Substitutions in a nanobody directed at a Bacillales SCP2 domain-containing protein

The starting design was a 120-residue nanobody modelled against a largely helical, hydrophobic patch on an SCP2 domain-containing protein from Bacillales. All structures were predicted, and each effect was derived by comparing modelled interfaces, with nothing measured experimentally. Residues are numbered sequentially along each chain, without an antibody numbering scheme.

Target sequence: MRFARPSTEEVFAMIDAALKHDPAAAKGKEGVYQFDLQGEDGGIFQMIIDENGGRAVKGAEKEPNVILILEADHFKDLVAKELNPTVAFMSGKLKIKGNMGLALKLQTLLNSVNF

Starting design: QVQLVESGGALVQPGGSLRLSCAASGFTVYDYDMSWYRQAPGKEREWVAAILPYSDSTSYEDSVKGRFTISRDDARNTVYLQMNSLKPEDTAVYYCARLDMTPYEIRFYWGQGTQVTVSS

Co-folded model of the target and the binder:
Amino acid sequence: MRFARPSTEEVFAMIDAALKHDPAAAKGKEGVYQFDLQGEDGGIFQMIIDENGGRAVKGAEKEPNVILILEADHFKDLVAKELNPTVAFMSGKLKIKGNMGLALKLQTLLNSVNF
Amino acid sequence: QVQLVESGGALVQPGGSLRLSCAASGFTVYDYDMSWYRQAPGKEREWVAAILPYSDSTSYEDSVKGRFTISRDDARNTVYLQMNSLKPEDTAVYYCARLDMTPYEIRFYWGQGTQVTVSS
């Protein structure tokens, strides 16, 4: 077992691979999801989903439909299912700007990705 | 329509206990994300605890874990916050909240608040 958690770039590389492996999991969730990850190991990342599937990239490649703002460590907790997204929102750990419908679909999408 | 009425706030000494109640009307508390928030003078409102719908799943802010317990009484349609080992930093107006998260909006419904003062 590693002392450190995977880096944020490693997590998004895993998400990218999962989206490419199973494009059907992204059906109905089209949009540009931006992650403004704060703190150590943070950065700007995007999940970009269209009719043909999805991909994840570092940076702000496209105009986002929804922006999720949280600490990188809390993002990793969410992906690992160690933090409930509703609790994250209520506690202020997660801030959401833009399309709320897409934000809700993101939970379902990330649950379909095996980590 | 949707109403949340908090009660039970009081002046207590450090180390004391207090139970807050949130009587809800216009909806069934079991079906919704219910939470307690607090706001100290000059500070932003902060989350304290939550109880999730259709479950006994609860979550707490780190500073209150082990001291505070959120619970729900479905027969009375009421949410409680049991506060033990109270400290001066727990002094605040406590608000009950219902959170709606739908594809169209994220919205809070708030009660009027109840004052808790922890002082010698």

Target M90 lay at the centre of the site. Binder Y37 hydrogen-bonded to its backbone, while binder W47, A50 and L99 packed around it. Framework W47 also covered target V87 and S91, S59 in CDR2 met target V87, and D33 in CDR1 rested on target T86. In CDR3, L99, I106 and F108 gathered around target F89, with I106 extending to target M100. Binder M101 spanned target T86 and L104, and binder P103 leaned on target L104 while forming a main-chain hydrogen bond with target G101.

In silico, the affinity of the S35K+F108R variant fell sharply relative to the start, which served as the working design. Binder S35 had grazed target M90 and F108 had lain against target F89, but the variant could not be placed reliably. Both substitutions brought long, charged side chains toward nonpolar surface, a likely mismatch.

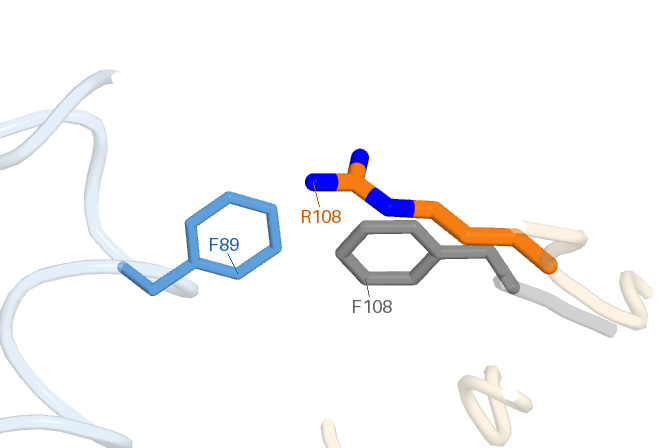
F108R overlaid on the earlier pose near target F89, with the old side chain in gray, the new one in orange and target residues in blue. Each close-up shows one of several predicted models, with close polar atoms joined by dashes; only those that persist from model to model count as bonds in the text.

Consider L52Y+M101Y, which greatly lowered predicted affinity relative to the working design. L52 in CDR2 had skimmed target N84, V87 and M90, and binder M101 had bridged target T86 and L104. No dependable pose emerged, perhaps because one or both sites lacked room for a rigid ring.

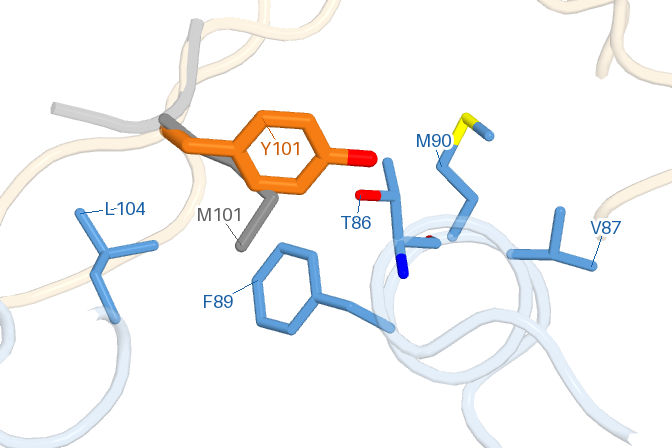
M101Y overlaid on the earlier pose, with target T86, V87, F89, M90 and L104.

Next came S59I+I106L, which severely hurt modelled binding. Binder S59 had contacted target V87, and I106 target F89 and M100, but the variant's position was uncertain. Added bulk at 59 or shifted branching at 106 could have disturbed the fit.

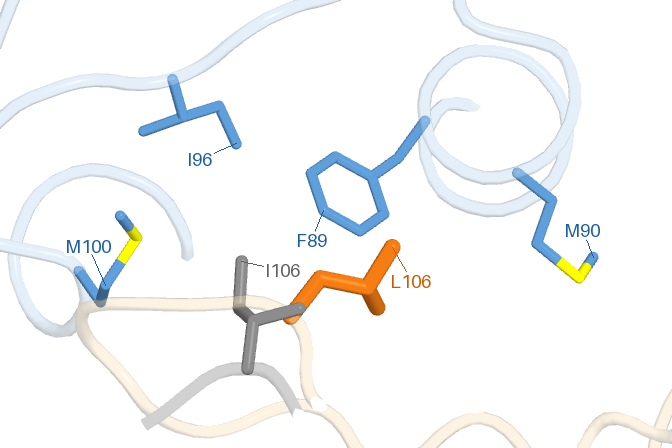
I106L overlaid on the earlier pose, with target F89, M90, I96 and M100.

S59G+I106L was expected to weaken binding greatly. Glycine removed the side chain facing target V87, and again no convincing complex formed. The shared I106L was a plausible cause of both losses, although it was never tested alone and position 59 might simply have preferred serine.

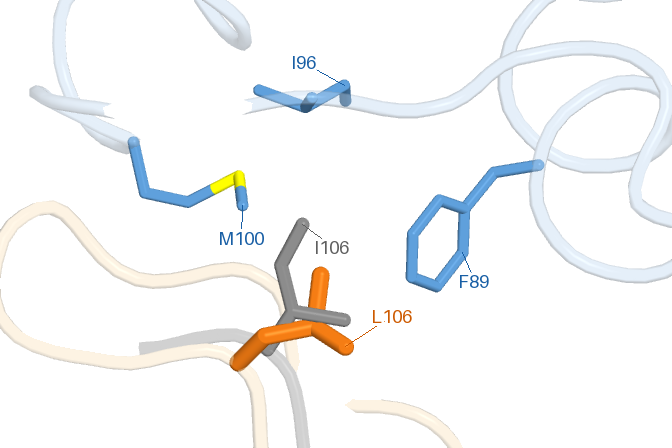
I106L with target F89, I96 and M100.

Grafting S35N onto the working design loosened its predicted grip considerably. This single CDR1 change, beside target M90, left the binding mode unresolved. Together with the lysine variant, it suggested space for only a small side chain.

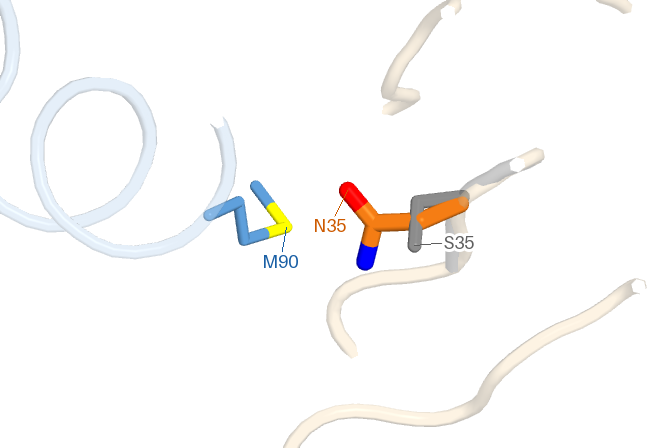
S35N overlaid on the earlier pose beside target M90.

The computed affinity of the T102L variant declined relative to the working design. T102 in CDR3 had brushed target M100 and L104, whereas leucine retained only a glancing contact with M100. The extra hydrophobic surface apparently found nothing useful to cover.

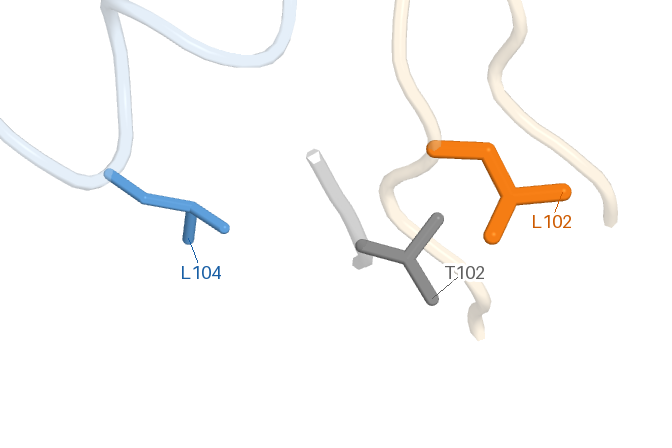
T102L with target L104.

For L99V, predicted affinity was much lower than that of the working design. Binder L99 had engaged target F89 and M90, and the variant yielded no trustworthy pose. Valine is also hydrophobic but is shorter and branches nearer the backbone, so reach and shape probably mattered.

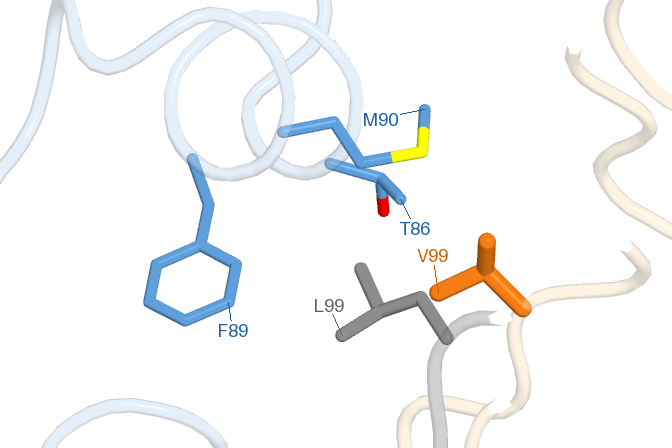
L99V with target T86, F89 and M90.

The next pair, M101F+F108V, badly impaired modelled binding. It stiffened the side chain that had met target T86 and L104 and removed the ring beside target F89. Either change could have spoiled the packing, and the variant's placement was too uncertain to distinguish them.

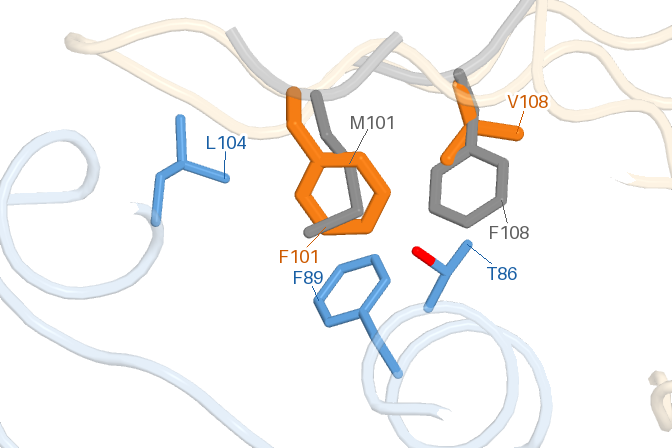
M101F+F108V with target T86, F89 and L104.

D33P was expected to improve binding. Binder D33 had packed against target T86 alone, while proline kept that contact and added target M90. Its compact, nonpolar ring may have suited the methionine better than a short carboxylate did. This variant became the working design.

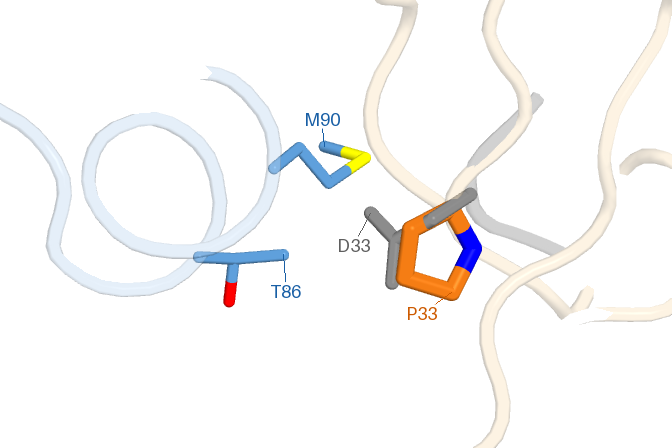
D33P with target T86 and M90.

Introducing M101K+T102G loosened the new working design's predicted hold. Binder K101 preserved methionine's packing against target L104 and gained hydrogen bonds to target T86 and Q107, and binder I106 also reached target L104. However, G102 gave up threonine's light contact with target M100, and binder P103 lost its main-chain bond to target G101. The added contacts seemingly could not offset a less well anchored CDR3, and the pair was not retained.

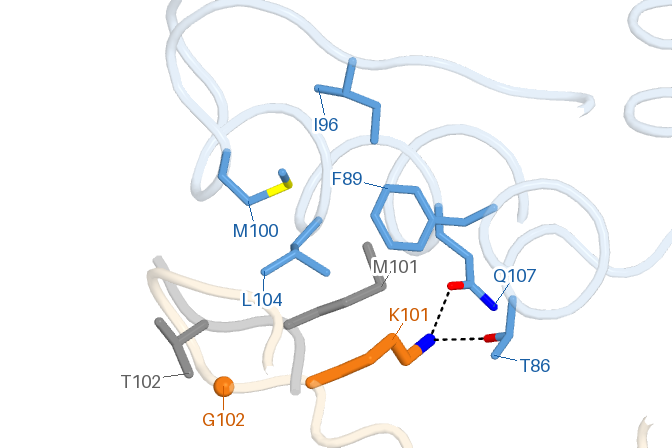
M101K+T102G with target T86, F89, I96, M100, L104 and Q107.

In silico, the affinity of the P53K+S55T variant dropped below that of the working design. Neither CDR2 position touched the target consistently before or after substitution, so the contacts did not explain the result.

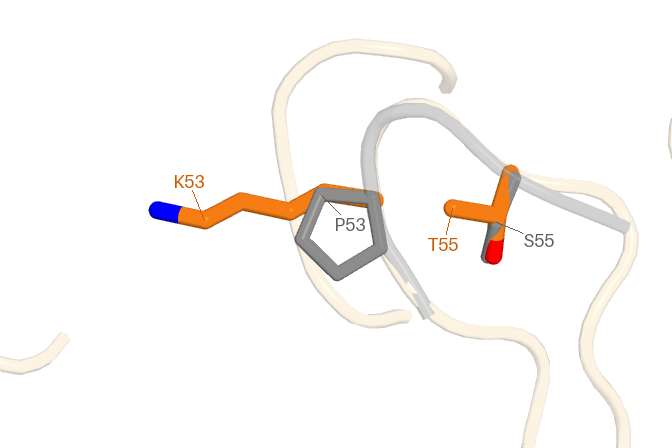
P53K+S55T, with no target residue close enough to be drawn.

Consider P53K+I106F, which raised predicted affinity substantially. Position 53 still made no stable contact, but binder F106 kept isoleucine's partners, target F89 and M100, and added target I96 and L104. Packing also appeared between binder M101 and target T86, binder P103 and target L104, and binder F108 and target M90. Better filling of a hydrophobic hollow by the ring was a plausible explanation, although neither substitution was isolated. Both were carried forward.

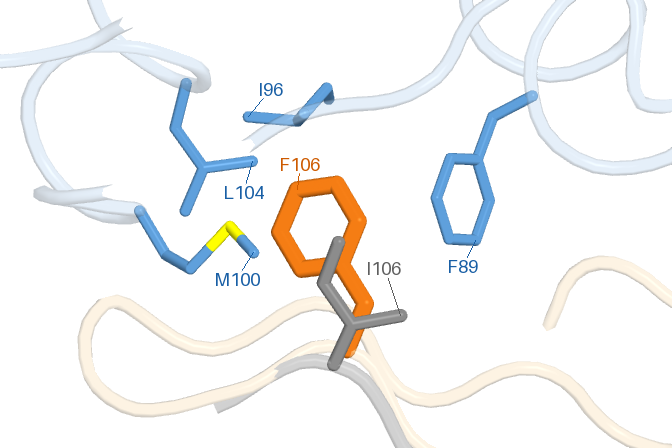
I106F with target F89, I96, M100 and L104.

Next came S59F+M101N, which strongly hurt modelled binding relative to this working design. Binder F59 still met target V87, but N101 only skimmed target T86 and L104, where methionine had packed against T86. Binder L52 lost its packing with target T86, P103 its bond to target G101, and F106 its contact with target I96. These scattered losses suggested that the nanobody had shifted on the site.

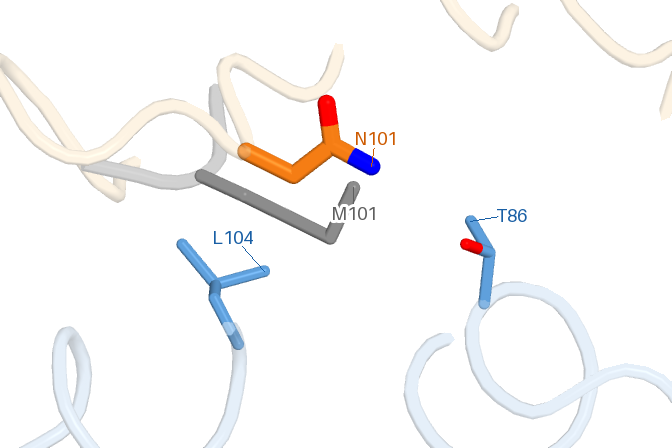
M101N with target T86 and L104.

L52Y+S59G was expected to weaken binding markedly. In the working design, binder L52 lay against target N84 and T86, and S59 against target V87, but the variant had no well-defined pose. Crowding at 52, lost support at 59, or both may have unseated CDR2.

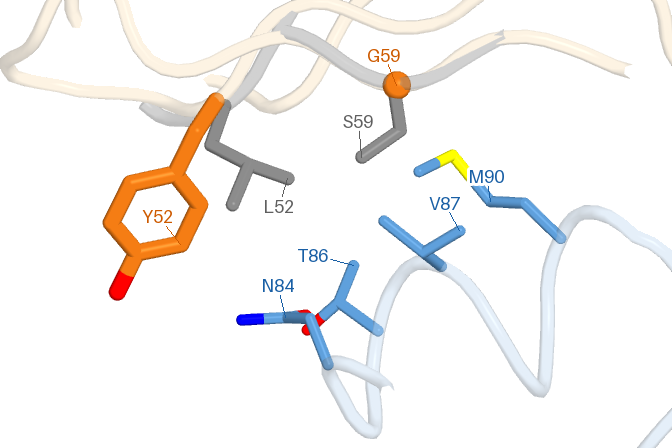
L52Y+S59G overlaid on the earlier pose, with target N84, T86, V87 and M90.

Grafting P33E+Y104R onto the working design improved its predicted grip. Binder E33 maintained proline's packing with target T86 and M90, possibly because glutamate reaches further than the original aspartate. Binder Y104 had grazed target M100, while R104 had no persistent partner. Packing of binder L52 with target T86 and of binder F108 with target M90 was lost, so the contacts did not account for the gain. Both substitutions entered the working design, their separate effects unknown.

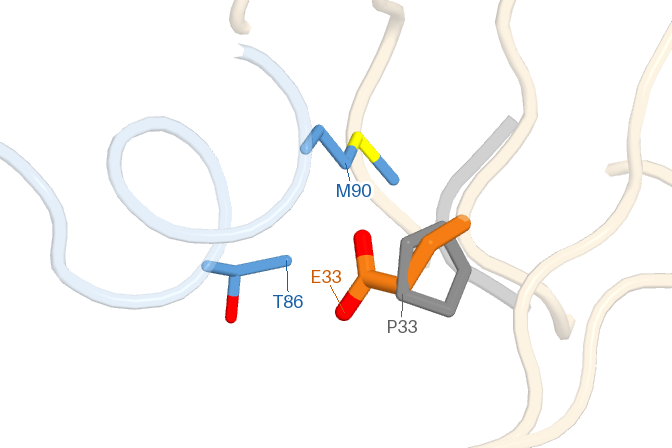
P33E with target T86 and M90.

The computed affinity of the L52T+F106K variant fell far below that of the updated working design. Binder L52 had lightly touched target N84, T86 and V87, and F106 had nestled among target F89, I96, M100 and L104. No reliable complex was obtained. Burying a charge in that hollow was probably costly, although threonine may also have contributed.

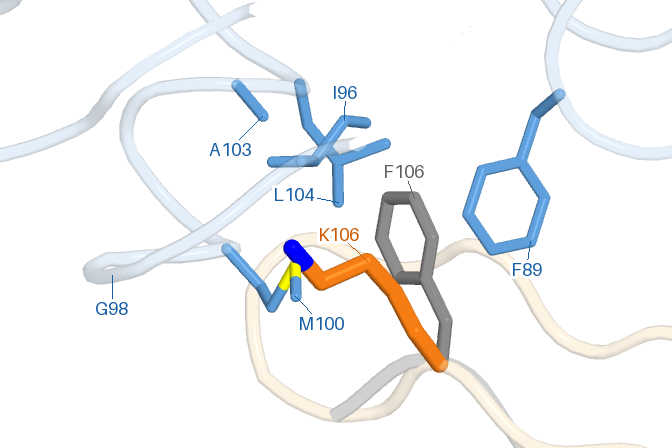
F106K overlaid on the earlier pose, with target F89, I96, G98, M100, A103 and L104.

With L52D, predicted affinity was greatly lowered. Aspartate kept only a marginal contact with target N84, losing leucine's light contacts with target T86 and V87, and new packing of binder Y37 against target M90 did not compensate. Leucine may have shielded this edge of the interface, where a carboxylate would be poorly solvated.

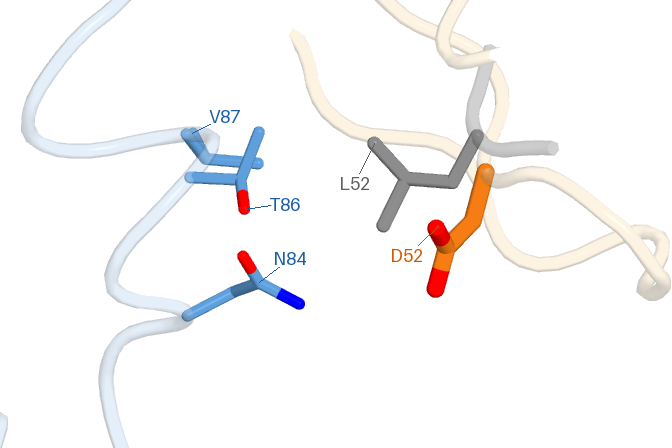
L52D with target N84, T86 and V87.

The pair S35I+F106W severely impaired modelled binding. It enlarged both the small residue beside target M90 and the ring set among target F89, I96, M100 and L104, and the pose became uncertain. Because other enlargements at 35 had also fared poorly, tryptophan itself could not be judged.

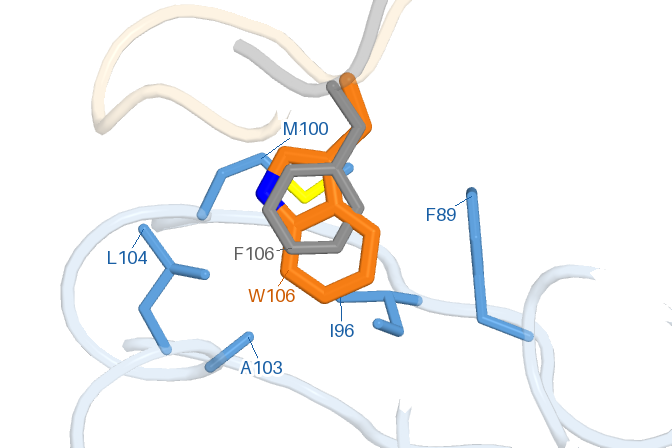
F106W with target F89, I96, M100, A103 and L104.

The best design overall carried D33E+P53K+Y104R+I106F relative to the start. Its predicted binding was far better, and its interface was modelled with confidence.

Final design: QVQLVESGGALVQPGGSLRLSCAASGFTVYDYEMSWYRQAPGKEREWVAAILKYSDSTSYEDSVKGRFTISRDDARNTVYLQMNSLKPEDTAVYYCARLDMTPREFRFYWGQGTQVTVSS

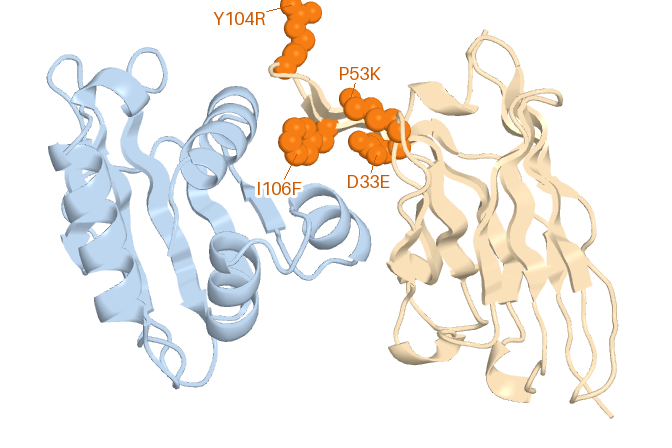
The final complex, with the target in pale blue, the binder in pale orange and side chains that differ from the start as orange spheres.

Taken together, the predictions favored close, mostly nonpolar packing around target F89 and M90. Binder Y37, W47, A50, L99 and F108 formed that core, with phenylalanine at 106 extending it to target I96, M100 and L104. The preferred designs had proline or glutamate at 33 to span target T86 and M90, a flexible methionine at 101, and P103 holding its main-chain bond to target G101. They also kept small serines at 35 and 59, leucine at 52 and threonine at 102, while the added positive charges sat at 53 and 104, without stable target contacts. The predictions argued against enlarging binder position 35, shortening 99 or placing a carboxylate at 52 and, on the weaker evidence of paired substitutions, against aromatic rings at 52 or 101 and charges at 106 or 108.